# Reading a nanobody interface with a DUF4440 protein

The target was a DUF4440 domain-containing protein from Xanthomonadales, possibly a single domain of a longer chain.

Target sequence: MTTRAEILELERAFWQAMVDQQPTKAAALLPEKASMVSMYGVHHFSPAEYVAMAEQGTARVTGFSFSDEEVFFPIDDVAILTYKVRQNFEVDGKPQEMICFDSTTWAKRDGKWLAAAHTETPAQQGKPA

The site spanned helices, strands and loops, mixing aromatic residues and methionines with polar side chains such as histidine and glutamate. The binder was a nanobody, whose three variable loops are called CDR1, CDR2 and CDR3.

Starting nanobody: QVQLQESGGGLVQTGGSLRLSCKASGRLSSLALLAWSRQAPGKQREFVASILSPGDRTYYSGSVKGRFTVSRDNAKETVYLQMNDLKPEDSAVYYCAASRNGFGFGAGGLVDYWGRGTQVTVSS

Structure prediction before any mutation:
Amino acid sequence: MTTRAEILELERAFWQAMVDQQPTKAAALLPEKASMVSMYGVHHFSPAEYVAMAEQGTARVTGFSFSDEEVFFPIDDVAILTYKVRQNFEVDGKPQEMICFDSTTWAKRDGKWLAAAHTETPAQQGKPA
Amino acid sequence: QVQLQESGGGLVQTGGSLRLSCKASGRLSSLALLAWSRQAPGKQREFVASILSPGDRTYYSGSVKGRFTVSRDNAKETVYLQMNDLKPEDSAVYYCAASRNGFGFGAGGLVDYWGRGTQVTVSS
Repeated sequence: MTTRAEILELERAFWQAMVDQQPTKAAALLPEKASMVSMYGVHHFSPAEYVAMAEQGTARVTGFSFSDEEVFFPIDDVAILTYKVRQNFEVDGKPQEMICFDSTTWAKRDGKWLAAAHTETPAQQGKPA
Repeated sequence: QVQLQESGGGLVQTGGSLRLSCKASGRLSSLALLAWSRQAPGKQREFVASILSPGDRTYYSGSVKGRFTVSRDNAKETVYLQMNDLKPEDSAVYYCAASRNGFGFGAGGLVDYWGRGTQVTVSS
């Protein structure tokens, strides 16, 4: 029943909520235990912890564009989305851009799709300070 | 722009303790994720510990869990790594790292800052 387009729309809704500075909308798409995997390690958090982190931060994502999107359903209630993202953000008020390779595991629970795990890898290495 | 500077490294005997400090040049409270990584000669850099802001949720690699504690002091713009029960395999250059972007599921905080590192050497 759920299609590739519907999973992509959920992913875009999360990113748009970040752009719109509406962390409670983004958190509504999270399960009680969500995971982020990055070069900084593995982090687990709840929707409430996500909102608290987002409200305290001063950096912001200002735009995004997906490409190379692939969605597959290893089982009916699990969707794996992989994509390349061009994201725009501000650092000290100055616009910047970064290209990353991302994945999101969406899982359906009680009729609702939730973003259970996300990974993000920069397409270009950042330079040490 | 944020600059990070580690200190507190040195030579210590097996079983000993050290506390590393990472001083930030900007507001520490605006950094959503602060982490420690380490790199031994000839090896790849590996994750050690991290602390999220706010709420101070911490995460540790399995090799250091129970022995190391990460914490922060926003008034001093400093994050700490307390290292207890040190072993020779803990010998490495320790790096402080930070992400300023909001910690977002789907966007991750991928603008990162790295310190220059501080050497920790554990003798047998």

Residues are numbered sequentially along each chain, without an antibody numbering scheme. All structures and binding effects here were computed, and only experiments could confirm them. Each mutant was built from, and compared with, the best design so far, called the incumbent. The first incumbent was the starting nanobody, which could not be placed reliably on the target.

## Valine 111 to isoleucine, tyrosine 113 to leucine

These CDR3 replacements left the ranking about level and were not kept. Both introduced aliphatic side chains, and the nanobody's position remained uncertain.

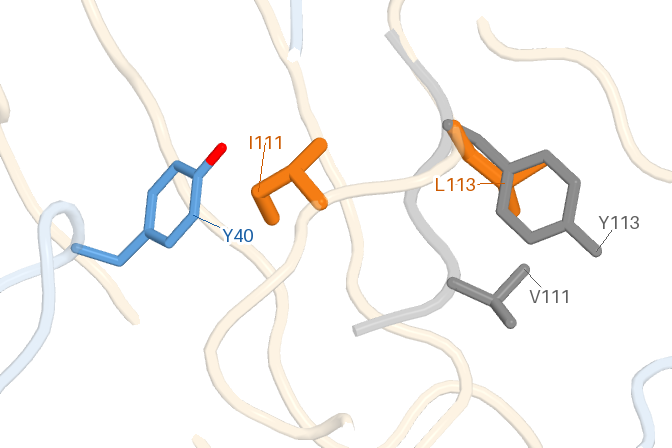
Binder Ile111 and Leu113 (orange) and the superimposed residues they replaced (gray) are shown with target Tyr40 (blue). Each close-up shows one of several predicted models, with close polar atoms joined by dashes; some don't hold up in repeat predictions, and the text doesn't count them.

## Serine 50 to asparagine, glycine 106 to lysine

Predicted affinity was essentially unchanged. A larger polar group in CDR2 and a positive charge in CDR3 brought no dependable pose, so the incumbent stayed.

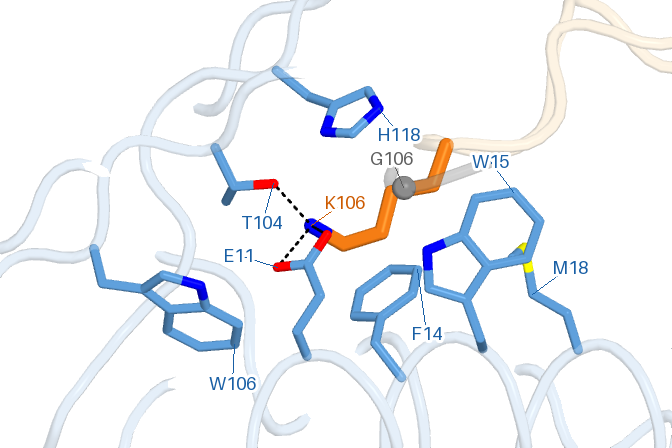
Binder glycine 106 to lysine is shown with target Glu11, Trp15 and His118.

## Phenylalanine 103 to tyrosine, tyrosine 113 to asparagine

This mutant ranked alongside the incumbent and was set aside. Adding a hydroxyl to one CDR3 ring while removing another ring left the docking unresolved.

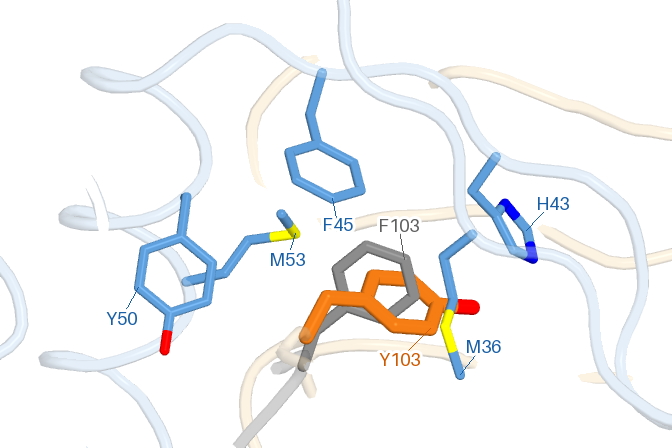
Binder phenylalanine 103 to tyrosine is shown with target His43, Phe45 and Tyr50.

## Serine 50 to alanine, arginine 57 to threonine

The pair was predicted to impair binding and was dropped. CDR2 lost a hydroxyl at position 50 and a charge at 57, but no trustworthy contacts were available to explain the decline.

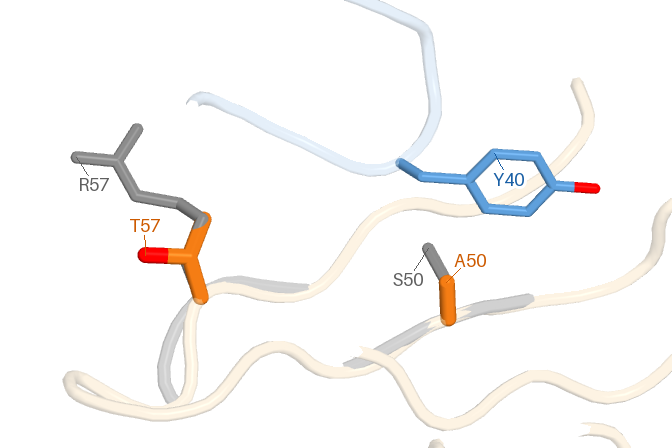
Binder Ala50 and Thr57 are overlaid on their predecessors, with target Tyr40.

## Leucine 52 to aspartate, proline 54 to asparagine

This mutant ranked lower and was discarded. CDR2 became more polar and lost a rigid proline, though the uncertain pose left the cause open.

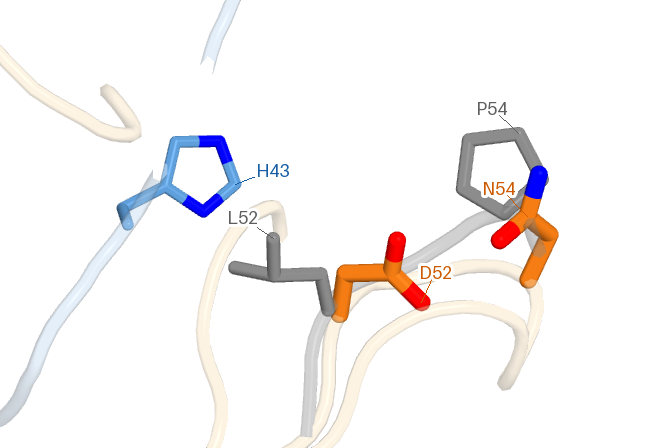
Binder Asp52 and Asn54 are overlaid on their predecessors, with target His43.

## Glycine 109 to aspartate, leucine 110 to tryptophan

Predicted binding hardly moved. Extra charge and bulk in this part of CDR3 did not settle the nanobody, and neither replacement was retained.

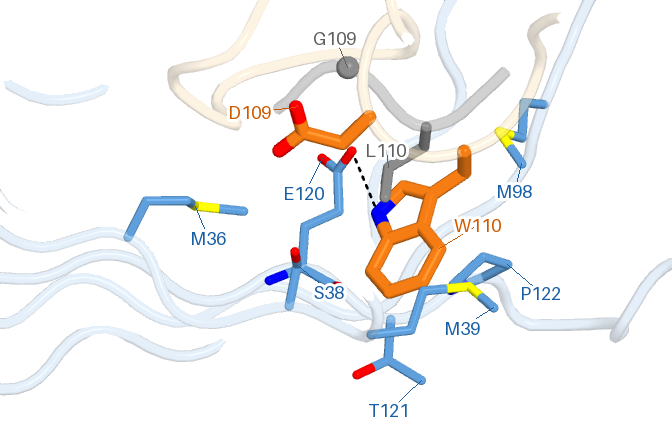
Binder Asp109 and Trp110, replacing glycine and leucine, are shown with target Met39, Glu120 and Pro122.

## Serine 50 to phenylalanine, glycine 104 to tryptophan

Predicted affinity was lower, so the incumbent remained. Large rings replaced small residues in CDR2 and CDR3. Crowding was conceivable, but the model was too uncertain to show it.

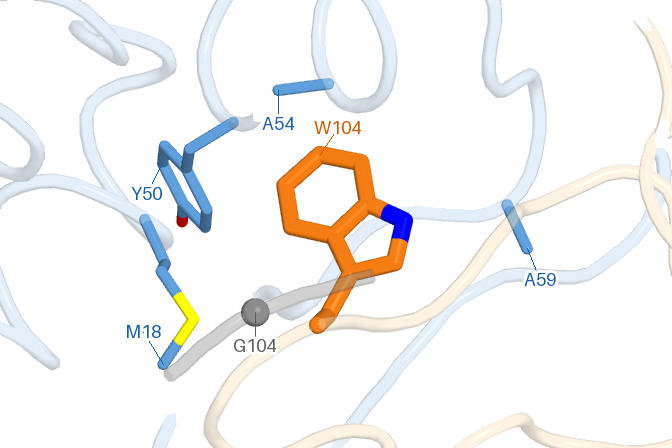
Binder glycine 104 to tryptophan is shown with target Met18 and Tyr50.

## Serine 30 to isoleucine, aspartate 112 to glycine

The ranking stayed much the same, and the mutant was not adopted. A hydrophobic residue in CDR1 and one less charge in CDR3 still gave no reliable placement.

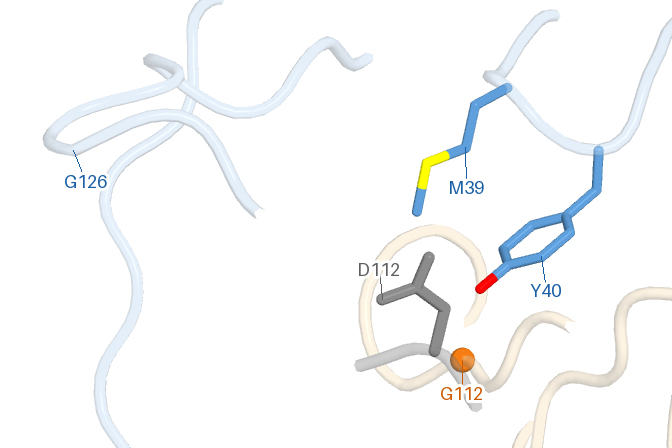
Binder aspartate 112 to glycine is shown with target Met39 and Tyr40.

## Serine 50 to valine, phenylalanine 105 to leucine

These replacements were predicted to destabilize the complex and were rejected. CDR2 lost a hydroxyl and CDR3 a ring. With the pose still undefined, neither could be singled out.

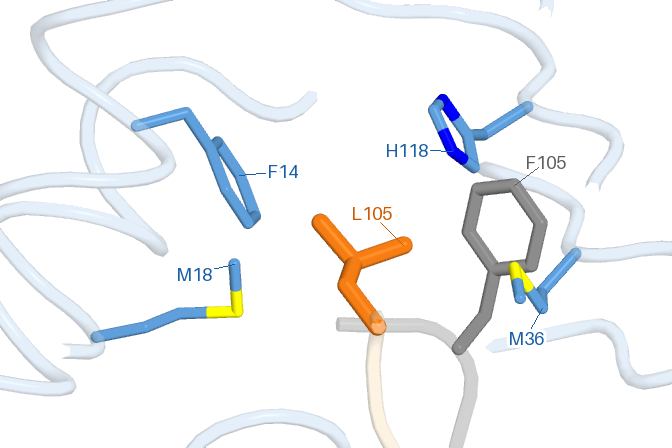
Binder Leu105 is overlaid on the former phenylalanine, with target Phe14, Met18 and His118.

## Phenylalanine 105 to tryptophan, glycine 109 to asparagine

The modelled interface improved, and this CDR3 mutant became the incumbent. A credible pose appeared for the first time. Binder Trp105 lay against target Phe14, Trp15, Met18, Leu30, Thr104, Ala115 and His118, with hydrogen bonds to Glu11 and His118. Tryptophan offers a broader ring than phenylalanine and a hydrogen-bond donor, which plausibly suited this hydrophobic pocket with polar edges.

Binder Asn109 hydrogen-bonded to the backbone of target Met39 and Glu120 and rested against Met39 and Pro122. Since the replacements arrived together, their contributions could not be separated.

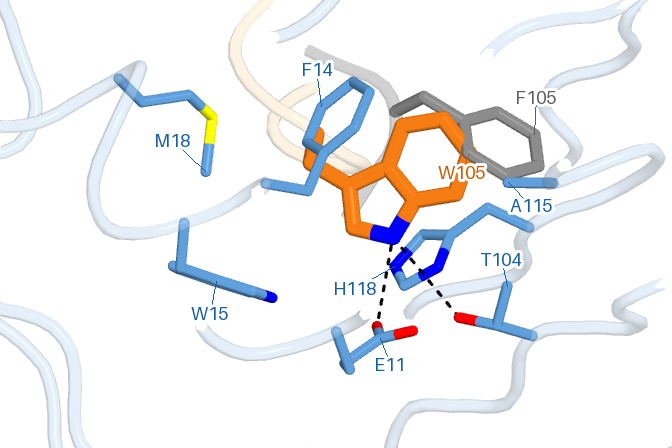
Binder phenylalanine 105 to tryptophan is shown with target Glu11, Phe14, Trp15, Met18 and His118.

## Arginine 57 to alanine, glycine 102 to tryptophan

Predicted affinity held roughly steady, and the incumbent was kept. In CDR2, binder Arg57 had formed a salt bridge with target Glu49, whereas alanine only grazed His43. In CDR3, Gly102 had brushed target Met53, while tryptophan covered Met36, Phe45 and Met53. The new packing may have been offset by losing the salt bridge and other CDR3 contacts with target Met36, Val91 and Asp92.

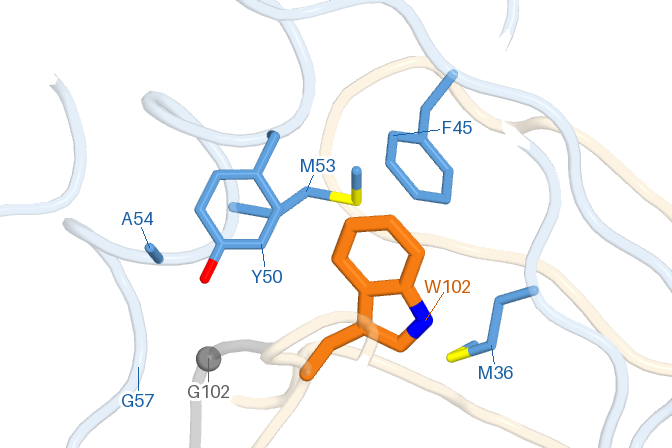
Binder glycine 102 to tryptophan is shown with target Met36, Phe45 and Met53.

## Tyrosine 59 to isoleucine, tryptophan 105 to asparagine

The modelled interface deteriorated sharply, and the mutant was abandoned. Binder Tyr59, in CDR2, had lain against target Gly41 and Val42, and Trp105 had filled the pocket. Without them the pose became unreliable again. Asparagine was probably too small and polar for that pocket, although losing the tyrosine may also have mattered.

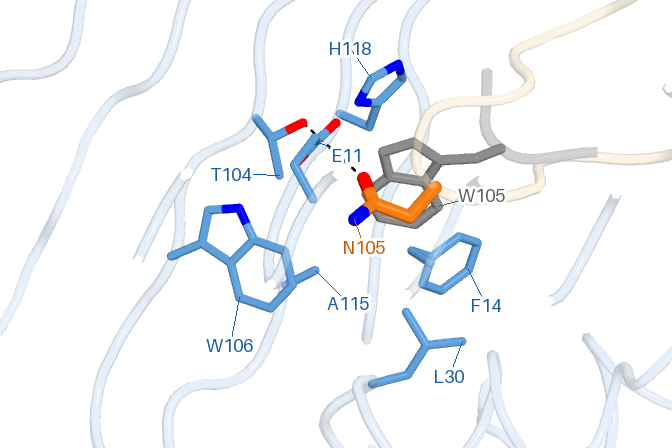
Binder tryptophan 105 to asparagine is shown with target Phe14, Leu30 and His118.

## Glycine 102 to proline, glycine-derived asparagine 109 to glutamine

This mutant ranked about even and was not carried forward. Binder Pro102 met target His43, where glycine had only skimmed Met53. Gln109, longer than asparagine, lost the backbone hydrogen bonds and held no consistent contact. Other shifts, including a new bond from the binder's Gly106 backbone to target Glu120, may have compensated. The Asn109 contacts therefore seemed dispensable in this setting.

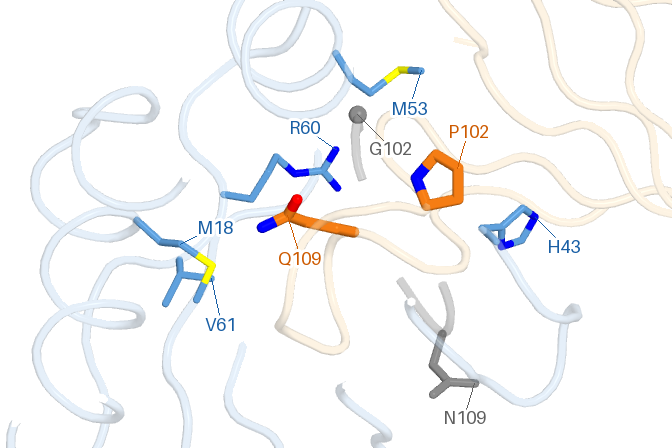
Binder Pro102 and Gln109 are overlaid on their predecessors, with target Met18, His43 and Met53.

## Alanine 32 to lysine, alanine 107 to threonine

Predicted affinity was much higher, and this mutant became the incumbent. The binder's alanines had made only glancing contact, position 32 with target Gln56 and position 107 with Glu120. Lys32, in CDR1, now laid its long side chain against target Met53 and formed a backbone hydrogen bond with His43. Thr107, in CDR3, made a backbone hydrogen bond with Glu120.

Binder Leu52 also gained contact with target Tyr40, Gly41 and Val42, while the Arg57 salt bridge and some framework contacts disappeared. The gain may thus have reflected a reseating of the loops rather than any single bond.

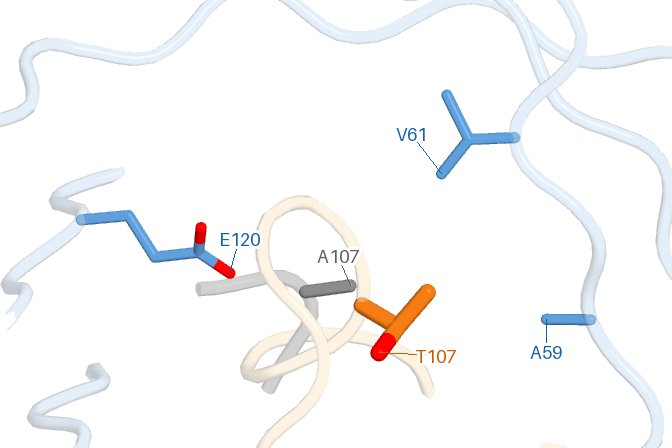
Binder alanine 107 to threonine is shown with target Ala59, Val61 and Glu120.

## Glycine 102 to asparagine, glycine 104 to asparagine

These CDR3 replacements were predicted to stabilize the complex, and both were carried forward. Binder Asn102 hydrogen-bonded to target His43, as the glycine backbone had done. Gly104 had made only faint contacts, whereas Asn104 fitted against target Met18 and Tyr50 and hydrogen-bonded to the tyrosine. A compact amide may have filled space here without the bulk of the tryptophan tried earlier.

Meanwhile, binder Lys32 traded its bond with target His43 for one with Gln56, and Asn101 lost its bonds to target Thr58.

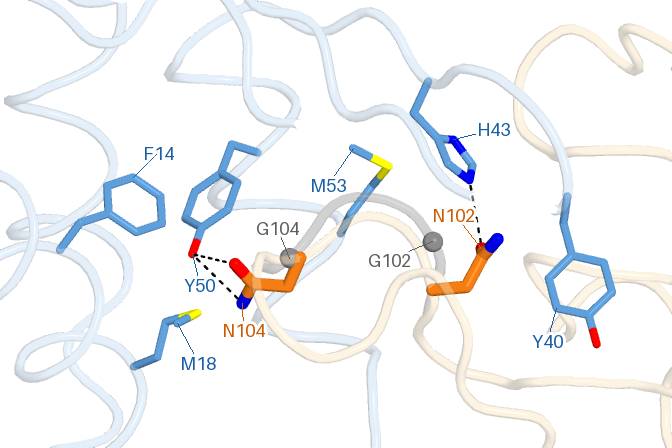
Binder Asn102 and Asn104, replacing glycines, are shown with target Met18, His43 and Tyr50.

## Phenylalanine 103 to isoleucine, glycine 108 to serine

This CDR3 mutant ranked lower, leaving the incumbent in place. Binder Ile103 kept the phenylalanine's contacts with target His43, Tyr50 and Met53, but exchanged Ala54 for Phe45. Gly108 had made backbone hydrogen bonds with target Ser38 and Glu120. Serine touched Met36 and added a bond to Glu120 but lost Ser38. The bond from binder Lys32 to target Gln56 also vanished. Losing either the flat ring or glycine's flexibility could have disturbed the fit.

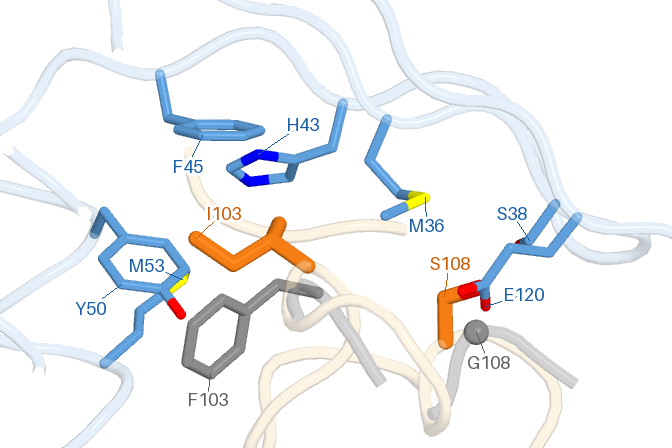
Binder Ile103 and Ser108, replacing phenylalanine and glycine, are shown with target Ser38, Tyr50, Met53 and Glu120.

## What the predictions favored

The best design carried Lys32, Asn102, Asn104, Trp105, Thr107 and Asn109. It ranked far above the starting nanobody and had a confidently modelled interface.

Final nanobody: QVQLQESGGGLVQTGGSLRLSCKASGRLSSLKLLAWSRQAPGKQREFVASILSPGDRTYYSGSVKGRFTVSRDNAKETVYLQMNDLKPEDSAVYYCAASRNNFNWGTGNLVDYWGRGTQVTVSS

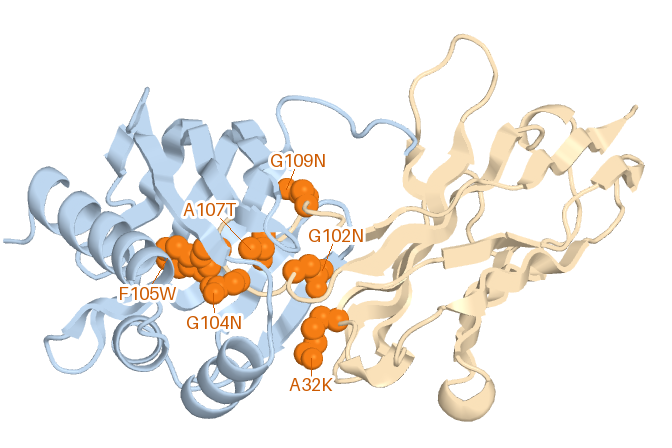
The final complex shows the target in pale blue, the binder in pale orange and the replaced side chains as orange spheres.

The predictions favored a large aromatic at binder position 105, with tryptophan filling the pocket around target Phe14, Trp15, Met18 and His118. Nearby, they favored phenylalanine at 103 against target Tyr50 and Met53, small amides at 102 and 104 for His43 and Tyr50, and lysine at 32 reaching Met53 and Gln56. Binder Gly106 and Gly108 offered their backbones to target Glu120. Thr107 and Asn109 came with improved mutants, but neither was shown to be essential.

A second patch centered on target Tyr40, met by the binder's hydrophobic Leu33, Ala35, Phe47, Leu52 and Val111, while Tyr59 covered Gly41 and Val42. Binder Ser50 hydrogen-bonded to the Tyr40 backbone, and every mutant with a nonpolar residue at 50 ranked lower.

Because replacements came in pairs, the cautions remain inferences. The predictions argued against shrinking position 105, making position 50 nonpolar, putting a charge at 52, or giving up Phe103 and Gly108 together.